Design review of an antibody Fv against a Flavobacterium DUF4469 protein

The target is a DUF4469 domain-containing protein from Flavobacterium, possibly just one domain of it. The starting design is an antibody Fv for which modelling finds no reliable position on the target. All structures and outcomes here are computed predictions, and none has been measured.

Target sequence: MKKFETKIINVTLPAANSTVDSTSIKLPDGKVIGIAQVNTGNTSGEIINLSILNNGNEVLSPSDLSFSKQQPGGGFLNSLRPVDFEGGYEYNIRLSAYTPSRANNITVQVLFAVVTNQDSSKC

Starting design: VH: EVQLQQFGAELVKPGASVKISCKASGYNFTRSIMDWVKQSHGKSLEWIGDIRPSIDVTVYNQKFKGKATLTVDKSSSTAYMELRSLTSEDTAIYYCARRVNQRLAHWGQGTSVTVSS VL: DIVMTQSPSSLSVSAGEKVTMSCKSSQSLYNSNSDKNKLAWYQQKPGQPPKLLISGASTRESGVPDRFTGSGSGTDFTLTISSVQAEDLAVYYCQNSLTQYLTFGAGTKLELK

Folding the sequences together gives this model.
């Protein structure tokens, strides 16, 4: 029997003297099948790359926040950016910009959708 | 085991170009960031830039824009740096290194570039 | 750019002595998302590439002896070797690991008398 779990983490890219910021999260055992983000503070509309790394390996290559915007319509899973990587590890969630400063802190909330396996007869 | 193989020495003339290589093994080359670092004789380390093979994006230290060009060959897991318009100030050891969380966790042995007439 | 300033430029000590070297950054390296100071230390022995020694200001990398201790926060950081051994002859570099634009200190050269 498989279960569905969501995890959320906030990452902030400071307004001044910052081209990158990141934080880490341990994801549940299972398969990560979708992500989405919402953000505040990017009033200039500059490119802010989101990437996800495990031990220096990109499991999600850098791309602007807009590529991980939740799509309207359909069911919840169809509204997420599809991804396919294993949970159960610690992942580094990275924001990076091409400019050293911006008008505001940019705060990004990233949601992960994980299909977990909690069948006790298998454990 | 992560390994970054560089060859030891290049002797070049002023005004020429040189392209040095870094062959990677033991990790997912296309999904990792590769950095290049300059070390002049008896001097500190200077970050040149990084390349992200998965999306073909490079980021350069402003000081090295126009001097260095970073490329990769994904099929051979090899990173390259071309240095152009060489002068005596380019005489240095050049390292490739694998980036993990803004740290350089694995380093090549370095390629010594000597610019002389 | 975050400027990294190391002192002293060199140290000459006898085996078994304790050494302390300083690294200062032009900006705080504290990262509130992770609650860590984003500073790395490297050891470069003669004729070798740099080797990552300490990350997060105080976390030893695998295989690094206990005699190496990183400490400090904000803009002021210290690397301490509690009992210097012959194999510790090297130049030690600190590095800003807060930003993508990596910057290094000028190094502290450790020599043995």
């Amino acid at each position: 029997m498989k279960k569905f779990e969501t995890k959320i983490i906030n990452v902030t890219l400071p307004a001044a003297n910052s081209t990158v910021d990141s934080t880490s999260i341990k994801l549940p055992d299972g398969k990560v099948i979708g992500i989405a983000q919402v953000n505040t503070g990017n009033t200039s509309g500059e490119i802010i790359n989101l990437s996800i790394l495990n031990n220096g390996n990109e499991v999600l290559s850098p791309s602007d926040l807009s590529f991980s915007k939740q799509q309207p319509g359909g069911g919840f899973l169809n509204s997420l950016r599809p991804v396919d990587f294993e949970g159960g590890y610690e992942y580094n969630i990275r924001l990076s910009a091409y400019t050293p400063s911006r008008a505001n802190n940019i705060t990004v909330q990233v949601l992960f959708a994980v299909v977990t396996n909690q069948d006790s007869s298998k454990c | 085991e992560v390994q970054l193989q560089q060859f030891g020495a290049e002797l070049v003339k002023p005004g020429a170009s040189v392209k040095i290589s870094c062959k990677a093994s033991g990790y997912n080359f296309t999904r990792s960031i590769m950095d290049w670092v300059k070390q002049s004789h008896g001097k500190s380390l200077e970050w040149i830039g990084d390349i992200r093979p998965s999306i073909d994006v490079t980021v350069y230290n402003q000081k090295f824009k126009g001097k260095a060009t970073l490329t990769v060959d994904k099929s051979s897991s090899t990173a390259y740096m071309e240095l152009r318009s060489l002068t005596s100030e380019d005489t240095a050891i050049y390292y490739c290194a694998r980036r993990v969380n803004q740290r350089l966790a694995h380093w090549g042995q370095g390629t010594s570039v000597t610019v002389s007439s | 750019d975050i400027v990294m300033t190391q002192s002293p430029s060199s140290l000459s000590v006898s085996a078994g002595e304790k050494v302390t070297m300083s690294c200062k950054s032009s900006q705080s390296l504290y990262n509130s998302n992770s609650d860590k100071n984003k500073l790395a230390w490297y050891q470069q022995k003669p004729g070798q590439p740099p080797k990552l020694l300490i990350s997060g200001a105080s976390t030893r990398e695998s295989g690094v002896p206990d005699r190496f201790t990183g400490s400090g926060s904000g803009t002021d950081f210290t690397l301490t070797i509690s009992s210097v051994q012959a194999e510790d002859l090297a130049v030690y570099y600190c590095q800003n690991s807060l930003t993508q634009y990596l910057t290094f200190g000028a190094g502290t050269k450790l020599e043995l008398k």

HC and LC mark the binder's heavy and light chains, each numbered sequentially rather than by an antibody convention. Each variant is made from the baseline, the best design so far, and compared with it.

Variant 1. HC A105P is strongly favored by the calculation and becomes the baseline. The Fv now settles into a defined pose, although HC Pro105, in CDR-H3, makes no lasting contact with the target. Contacts therefore do not explain the gain. Proline restricts the backbone, so it may hold the loop in a shape that suits the target.

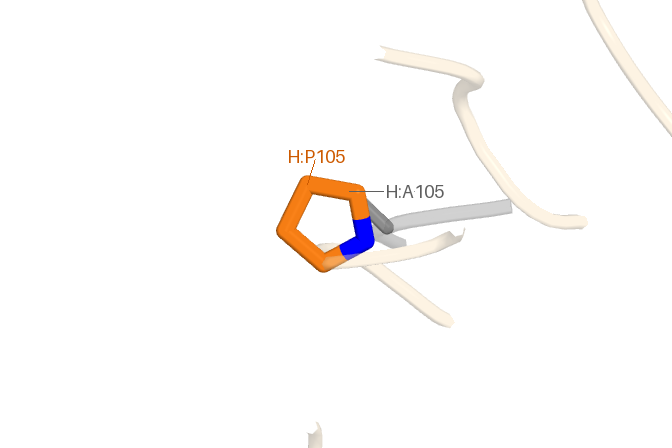
HC A105P, with no target residue near enough to draw; close-ups show the old side chain in gray, the new one in orange and target residues in blue. In every panel, a dashed line is a polar contact in that particular model; some don't hold up in repeat predictions, and the text doesn't count them.

Variant 2. HC T30R and HC R31K, both in CDR-H1, are favored together, and both are carried forward. Neither threonine nor arginine at HC 30 holds a steady contact. HC Lys31, like the arginine before it, lies against target Glu58, pairs with it backbone to backbone and hydrogen-bonds to target Ser61. It gives up the arginine's additional hydrogen bond to the Glu58 backbone. Nothing in these contacts accounts for the improvement, and neither replacement can be credited alone.

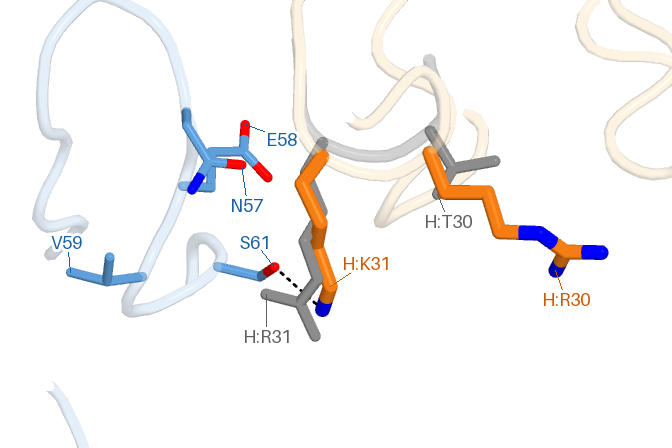
HC R31K and HC T30R beside target Asn57, Glu58, Val59 and Ser61.

Variant 3. With HC K31N, the calculation strongly disfavors the design. No dependable pose remains, and the baseline stands. Asparagine could in principle keep the backbone pairing with target Glu58, which points to the side chain as the cause. Lysine and arginine both support a pose, perhaps because they are long enough to lie along Glu58 and reach target Ser61, and positive beside an acidic residue.

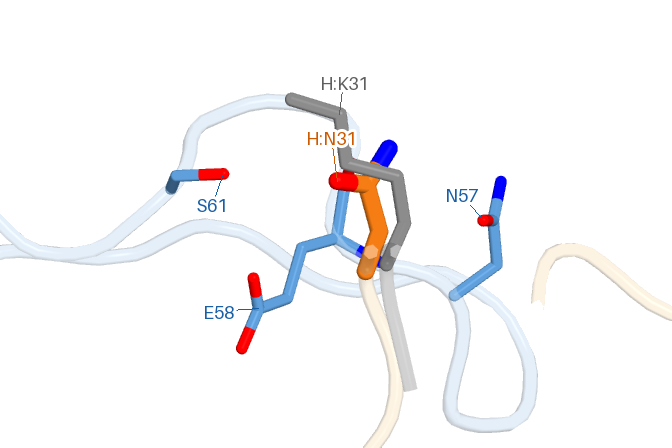
HC K31N laid onto the baseline pose, near target Asn57, Glu58 and Ser61.

Variant 4. Combining HC S54Y with LC Y101T is heavily disfavored, and neither is kept. In the baseline, HC Ser54 in CDR-H2 hydrogen-bonds to target Glu58, while LC Tyr101 in CDR-L3 only grazes target Thr19. The variant has no reliable placement. A bulky ring may not fit where the small hydroxyl side chain meets Glu58, but the LC replacement could also be responsible.

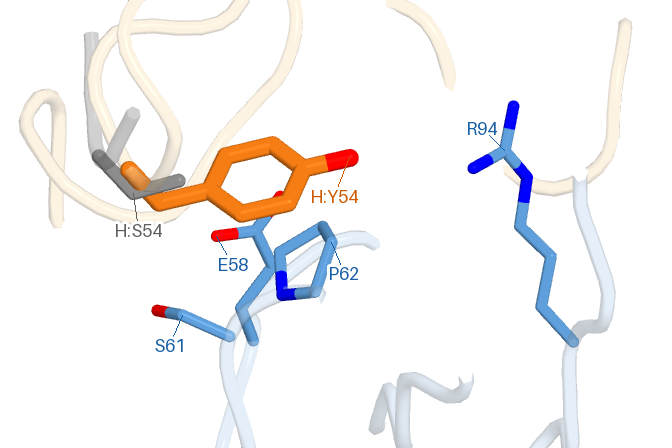
HC S54Y laid onto the baseline pose, among target Glu58, Ser61, Pro62 and Arg94.

Variant 5. The calculation strongly disfavors HC S32G, so the serine stays. HC Ser32 in CDR-H1 hydrogen-bonds to the backbone of Gly56, in a target loop. Glycine removes the hydroxyl and makes the binder's backbone more flexible. Either effect could explain why the Fv no longer finds a settled position.

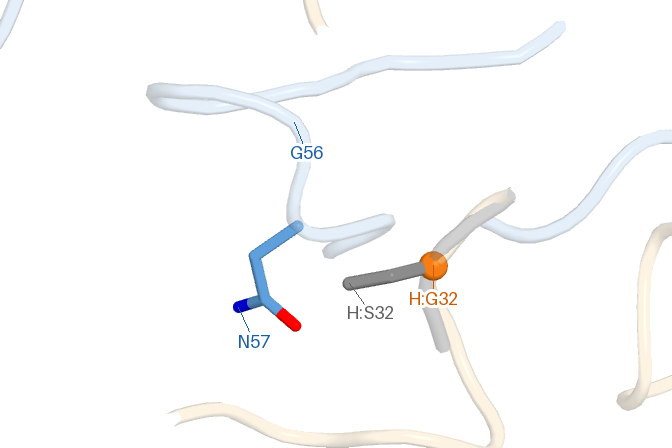
HC S32G laid onto the baseline pose, next to target Gly56 and Asn57.

Variant 6. HC V100L is disfavored by a wide margin and is dropped. HC Val100 in CDR-H3 rests against Asn55 and Gly56 of the same target loop, and with leucine the pose becomes uncertain. Both side chains are hydrophobic, so shape is the likelier issue: valine is shorter and branches close to the backbone.

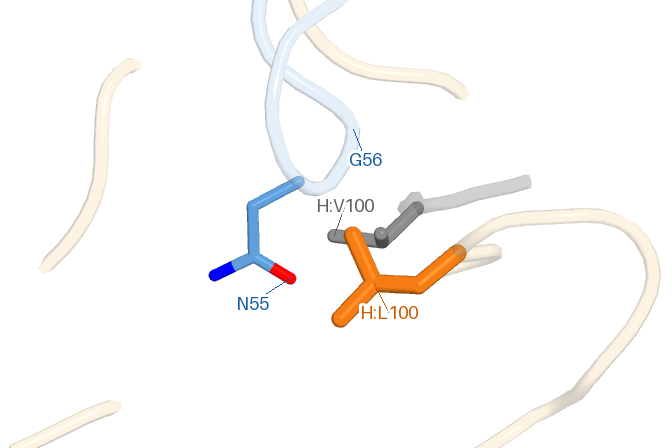
HC V100L beside target Asn55 and Gly56.

Variant 7. Made together, HC K31S and LC T99D are strongly disfavored, leaving the baseline as it is. The model cannot place this variant with confidence. Serine lacks the length and charge that HC Lys31 brings to target Glu58 and Ser61, which fits the asparagine result. However, aspartate also adds a charge in CDR-L3 where LC Thr99 brushes hydrophobic target Val20, and the effects cannot be separated.

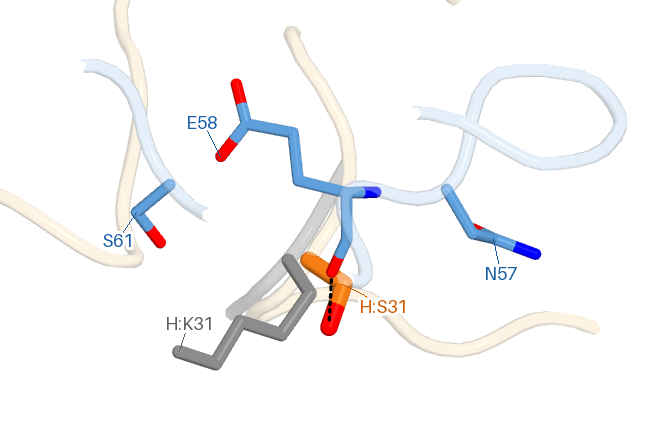
HC K31S near target Asn57, Glu58 and Ser61.

Variant 8. The calculation heavily disfavors HC S32G paired with HC Q102F, and both are discarded. The hydrogen bond from HC Ser32 to target Gly56 is again removed, and no clear pose emerges. HC Gln102 in CDR-H3 has only glancing contact with target Val20 and Arg94 in the baseline. Since the glycine alone abolishes the pose, this shows only that phenylalanine does not rescue it.

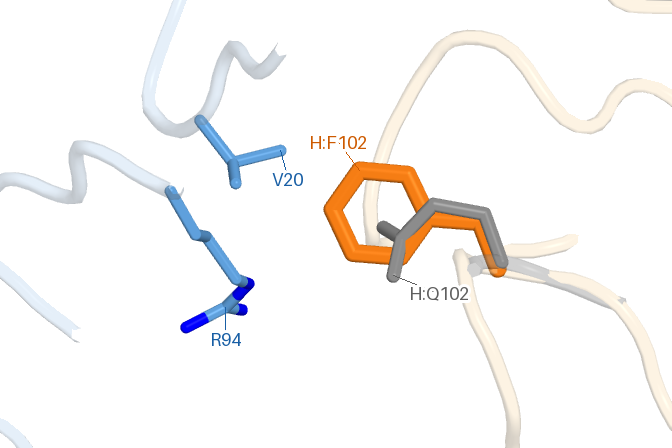
HC Q102F laid onto the baseline pose, near target Val20 and Arg94.

Variant 9. LC N33L comes out strongly disfavored and is not retained. LC Asn33 in CDR-L1 sits against target Val11 and hydrogen-bonds to target Asp21 and the Thr12 backbone, while its own backbone bonds to target Thr23. Leucine is similar in size, but its side chain cannot form hydrogen bonds. The loss of a defined pose suggests that this patch needs a polar partner.

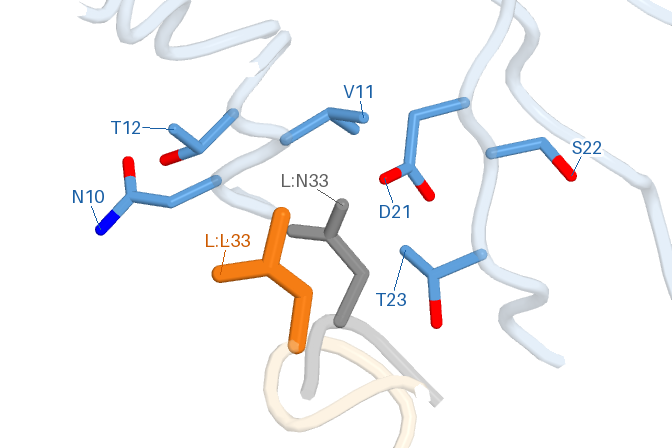
LC N33L among target Val11, Thr12, Asp21 and Thr23.

Variant 10. For HC V100Y, the result is strongly disfavored, and valine remains. Tyrosine puts a large ring where HC Val100 meets target Asn55 and Gly56, and the Fv loses its stable placement. Taken with leucine, this suggests little room for a larger side chain against that loop.

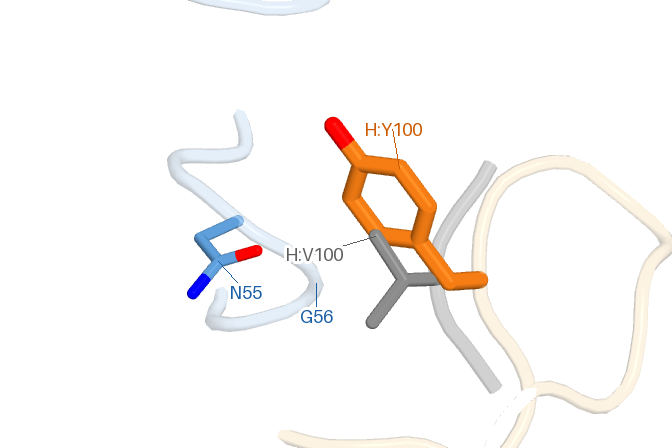
HC V100Y beside target Asn55 and Gly56.

Variant 11. HC K31H with HC V100N is heavily disfavored by the calculation, so the baseline holds. There is no trustworthy pose. Histidine is shorter than lysine and mostly neutral, probably a poorer match for target Glu58. Asparagine is near valine's size but is polar and branches differently, which may spoil the fit against target Asn55 and Gly56. Either replacement could be the cause.

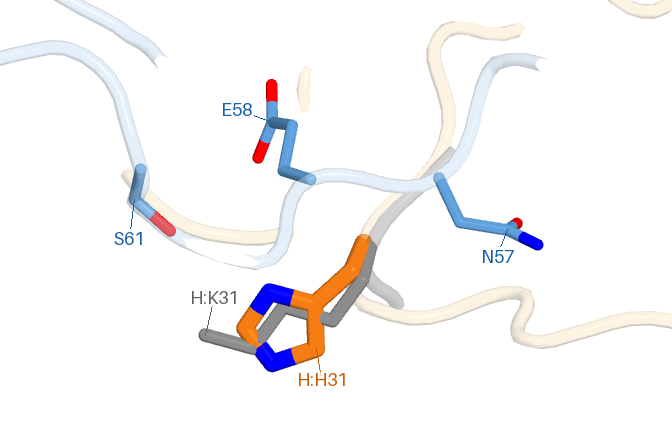
HC K31H near target Asn57, Glu58 and Ser61.

Variant 12. LC T99N is neither favored nor disfavored, and the baseline keeps its threonine. Asparagine skims target Val20 just as threonine does. This CDR-L3 position appears peripheral enough to accept either small, neutral, polar residue.

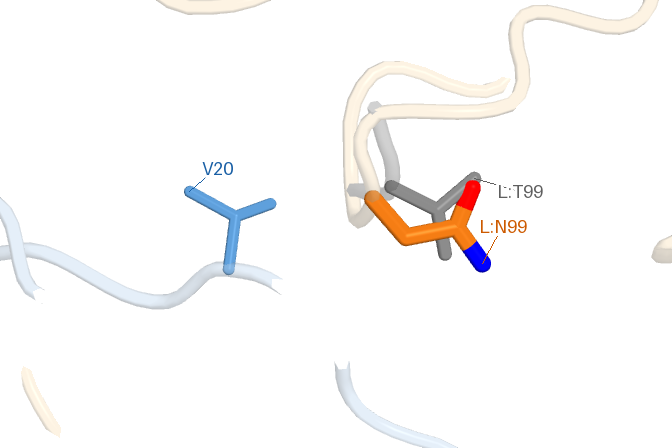
LC T99N next to target Val20.

Variant 13. The calculation favors LC Q100P, which joins the baseline. LC Gln100 in CDR-L3 makes only faint contact with target Thr19, Val20 and Arg94, whereas proline nestles against the strand formed by target Val20, Asp21 and Ser22. The pose also shifts. HC Ser32 gains a hydrogen bond to target Asn57, and target Arg94 now meets HC Ile33 and forms a salt bridge with HC Asp50. In exchange, LC Asn31 loses its hydrogen bond to target Asp21, and LC Asn33 leaves target Val11 and Thr12. The compact, rigid ring plausibly lets the Fv seat better, so the benefit may be spread across the interface.

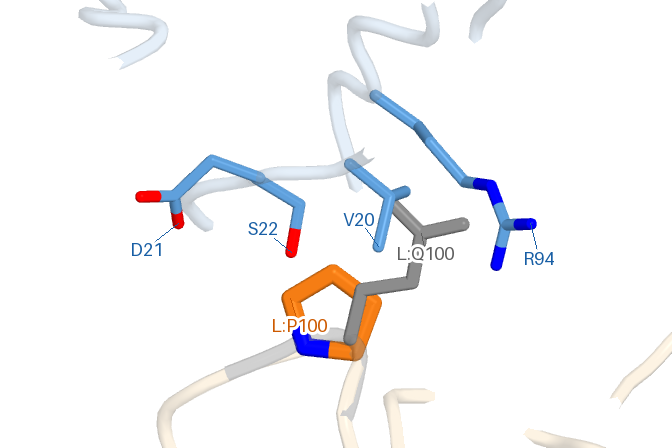
LC Q100P with target Val20, Asp21, Ser22 and Arg94, the old binder laid onto the new pose.

Variant 14. HC R52L together with LC S34A leaves the calculation about level, and neither is adopted. HC Arg52 in CDR-H2 forms a salt bridge with target Glu58, hydrogen-bonds to target Ser51 and lies against target Pro62, but also sits close to the like charge of target Arg94. Leucine simply rests against Glu58. In CDR-L1, LC Ser34 touches target Ser24, while the alanine touches target Glu90 instead.

Elsewhere, HC Ile55 gains a backbone hydrogen bond to target Tyr98, HC Val57 meets target Ser96, and LC Asn31 bonds to the target Ser24 backbone. Hydrogen bonds are lost from HC Gln102 to target Asn92 and from LC Asn33 to target Thr23. The new contacts and the relief of charge repulsion may roughly offset the losses.

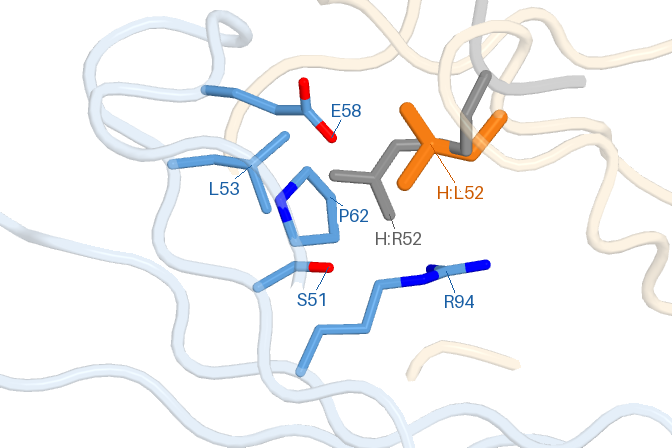
HC R52L among target Ser51, Leu53, Glu58, Pro62 and Arg94.

The best design overall is variant 13, carrying HC T30R, HC R31K, HC A105P and LC Q100P. It is strongly favored over the start and has a confidently predicted interface.

Final design: VH: EVQLQQFGAELVKPGASVKISCKASGYNFRKSIMDWVKQSHGKSLEWIGDIRPSIDVTVYNQKFKGKATLTVDKSSSTAYMELRSLTSEDTAIYYCARRVNQRLPHWGQGTSVTVSS VL: DIVMTQSPSSLSVSAGEKVTMSCKSSQSLYNSNSDKNKLAWYQQKPGQPPKLLISGASTRESGVPDRFTGSGSGTDFTLTISSVQAEDLAVYYCQNSLTPYLTFGAGTKLELK

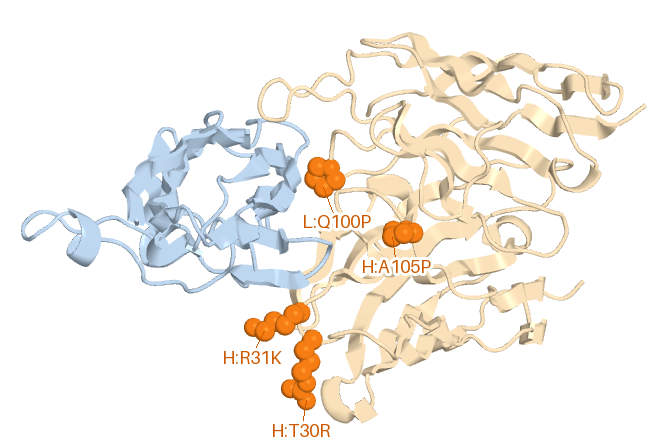
The final complex, with the target in pale blue, the binder in pale orange and side chains that differ from the start as orange spheres.

The predictions favor a binder that grips the target from Asn55 to Glu58. That calls for a long, positive side chain at HC 31, a small hydrogen-bonding serine at HC 32 and a compact valine at HC 100. HC Arg98 and HC Ser54 add hydrogen bonds to this stretch, though neither is tested alone. The HC Arg52 salt bridge appears dispensable, at least alongside LC S34A.

On the neighboring strands, the predictions favor proline at LC 100 against target Val20 to Ser22, and a polar residue at LC 33, which finally bonds to target Thr23. The model also pairs target Arg94 with HC Asp50, and target Glu90 with LC Lys36 and LC Lys38, although these pairings are untested. Proline at HC 105 is worth keeping despite making no steady contact. The replacements to avoid are short, neutral residues at HC 31, glycine at HC 32, larger side chains at HC 100 and leucine at LC 33.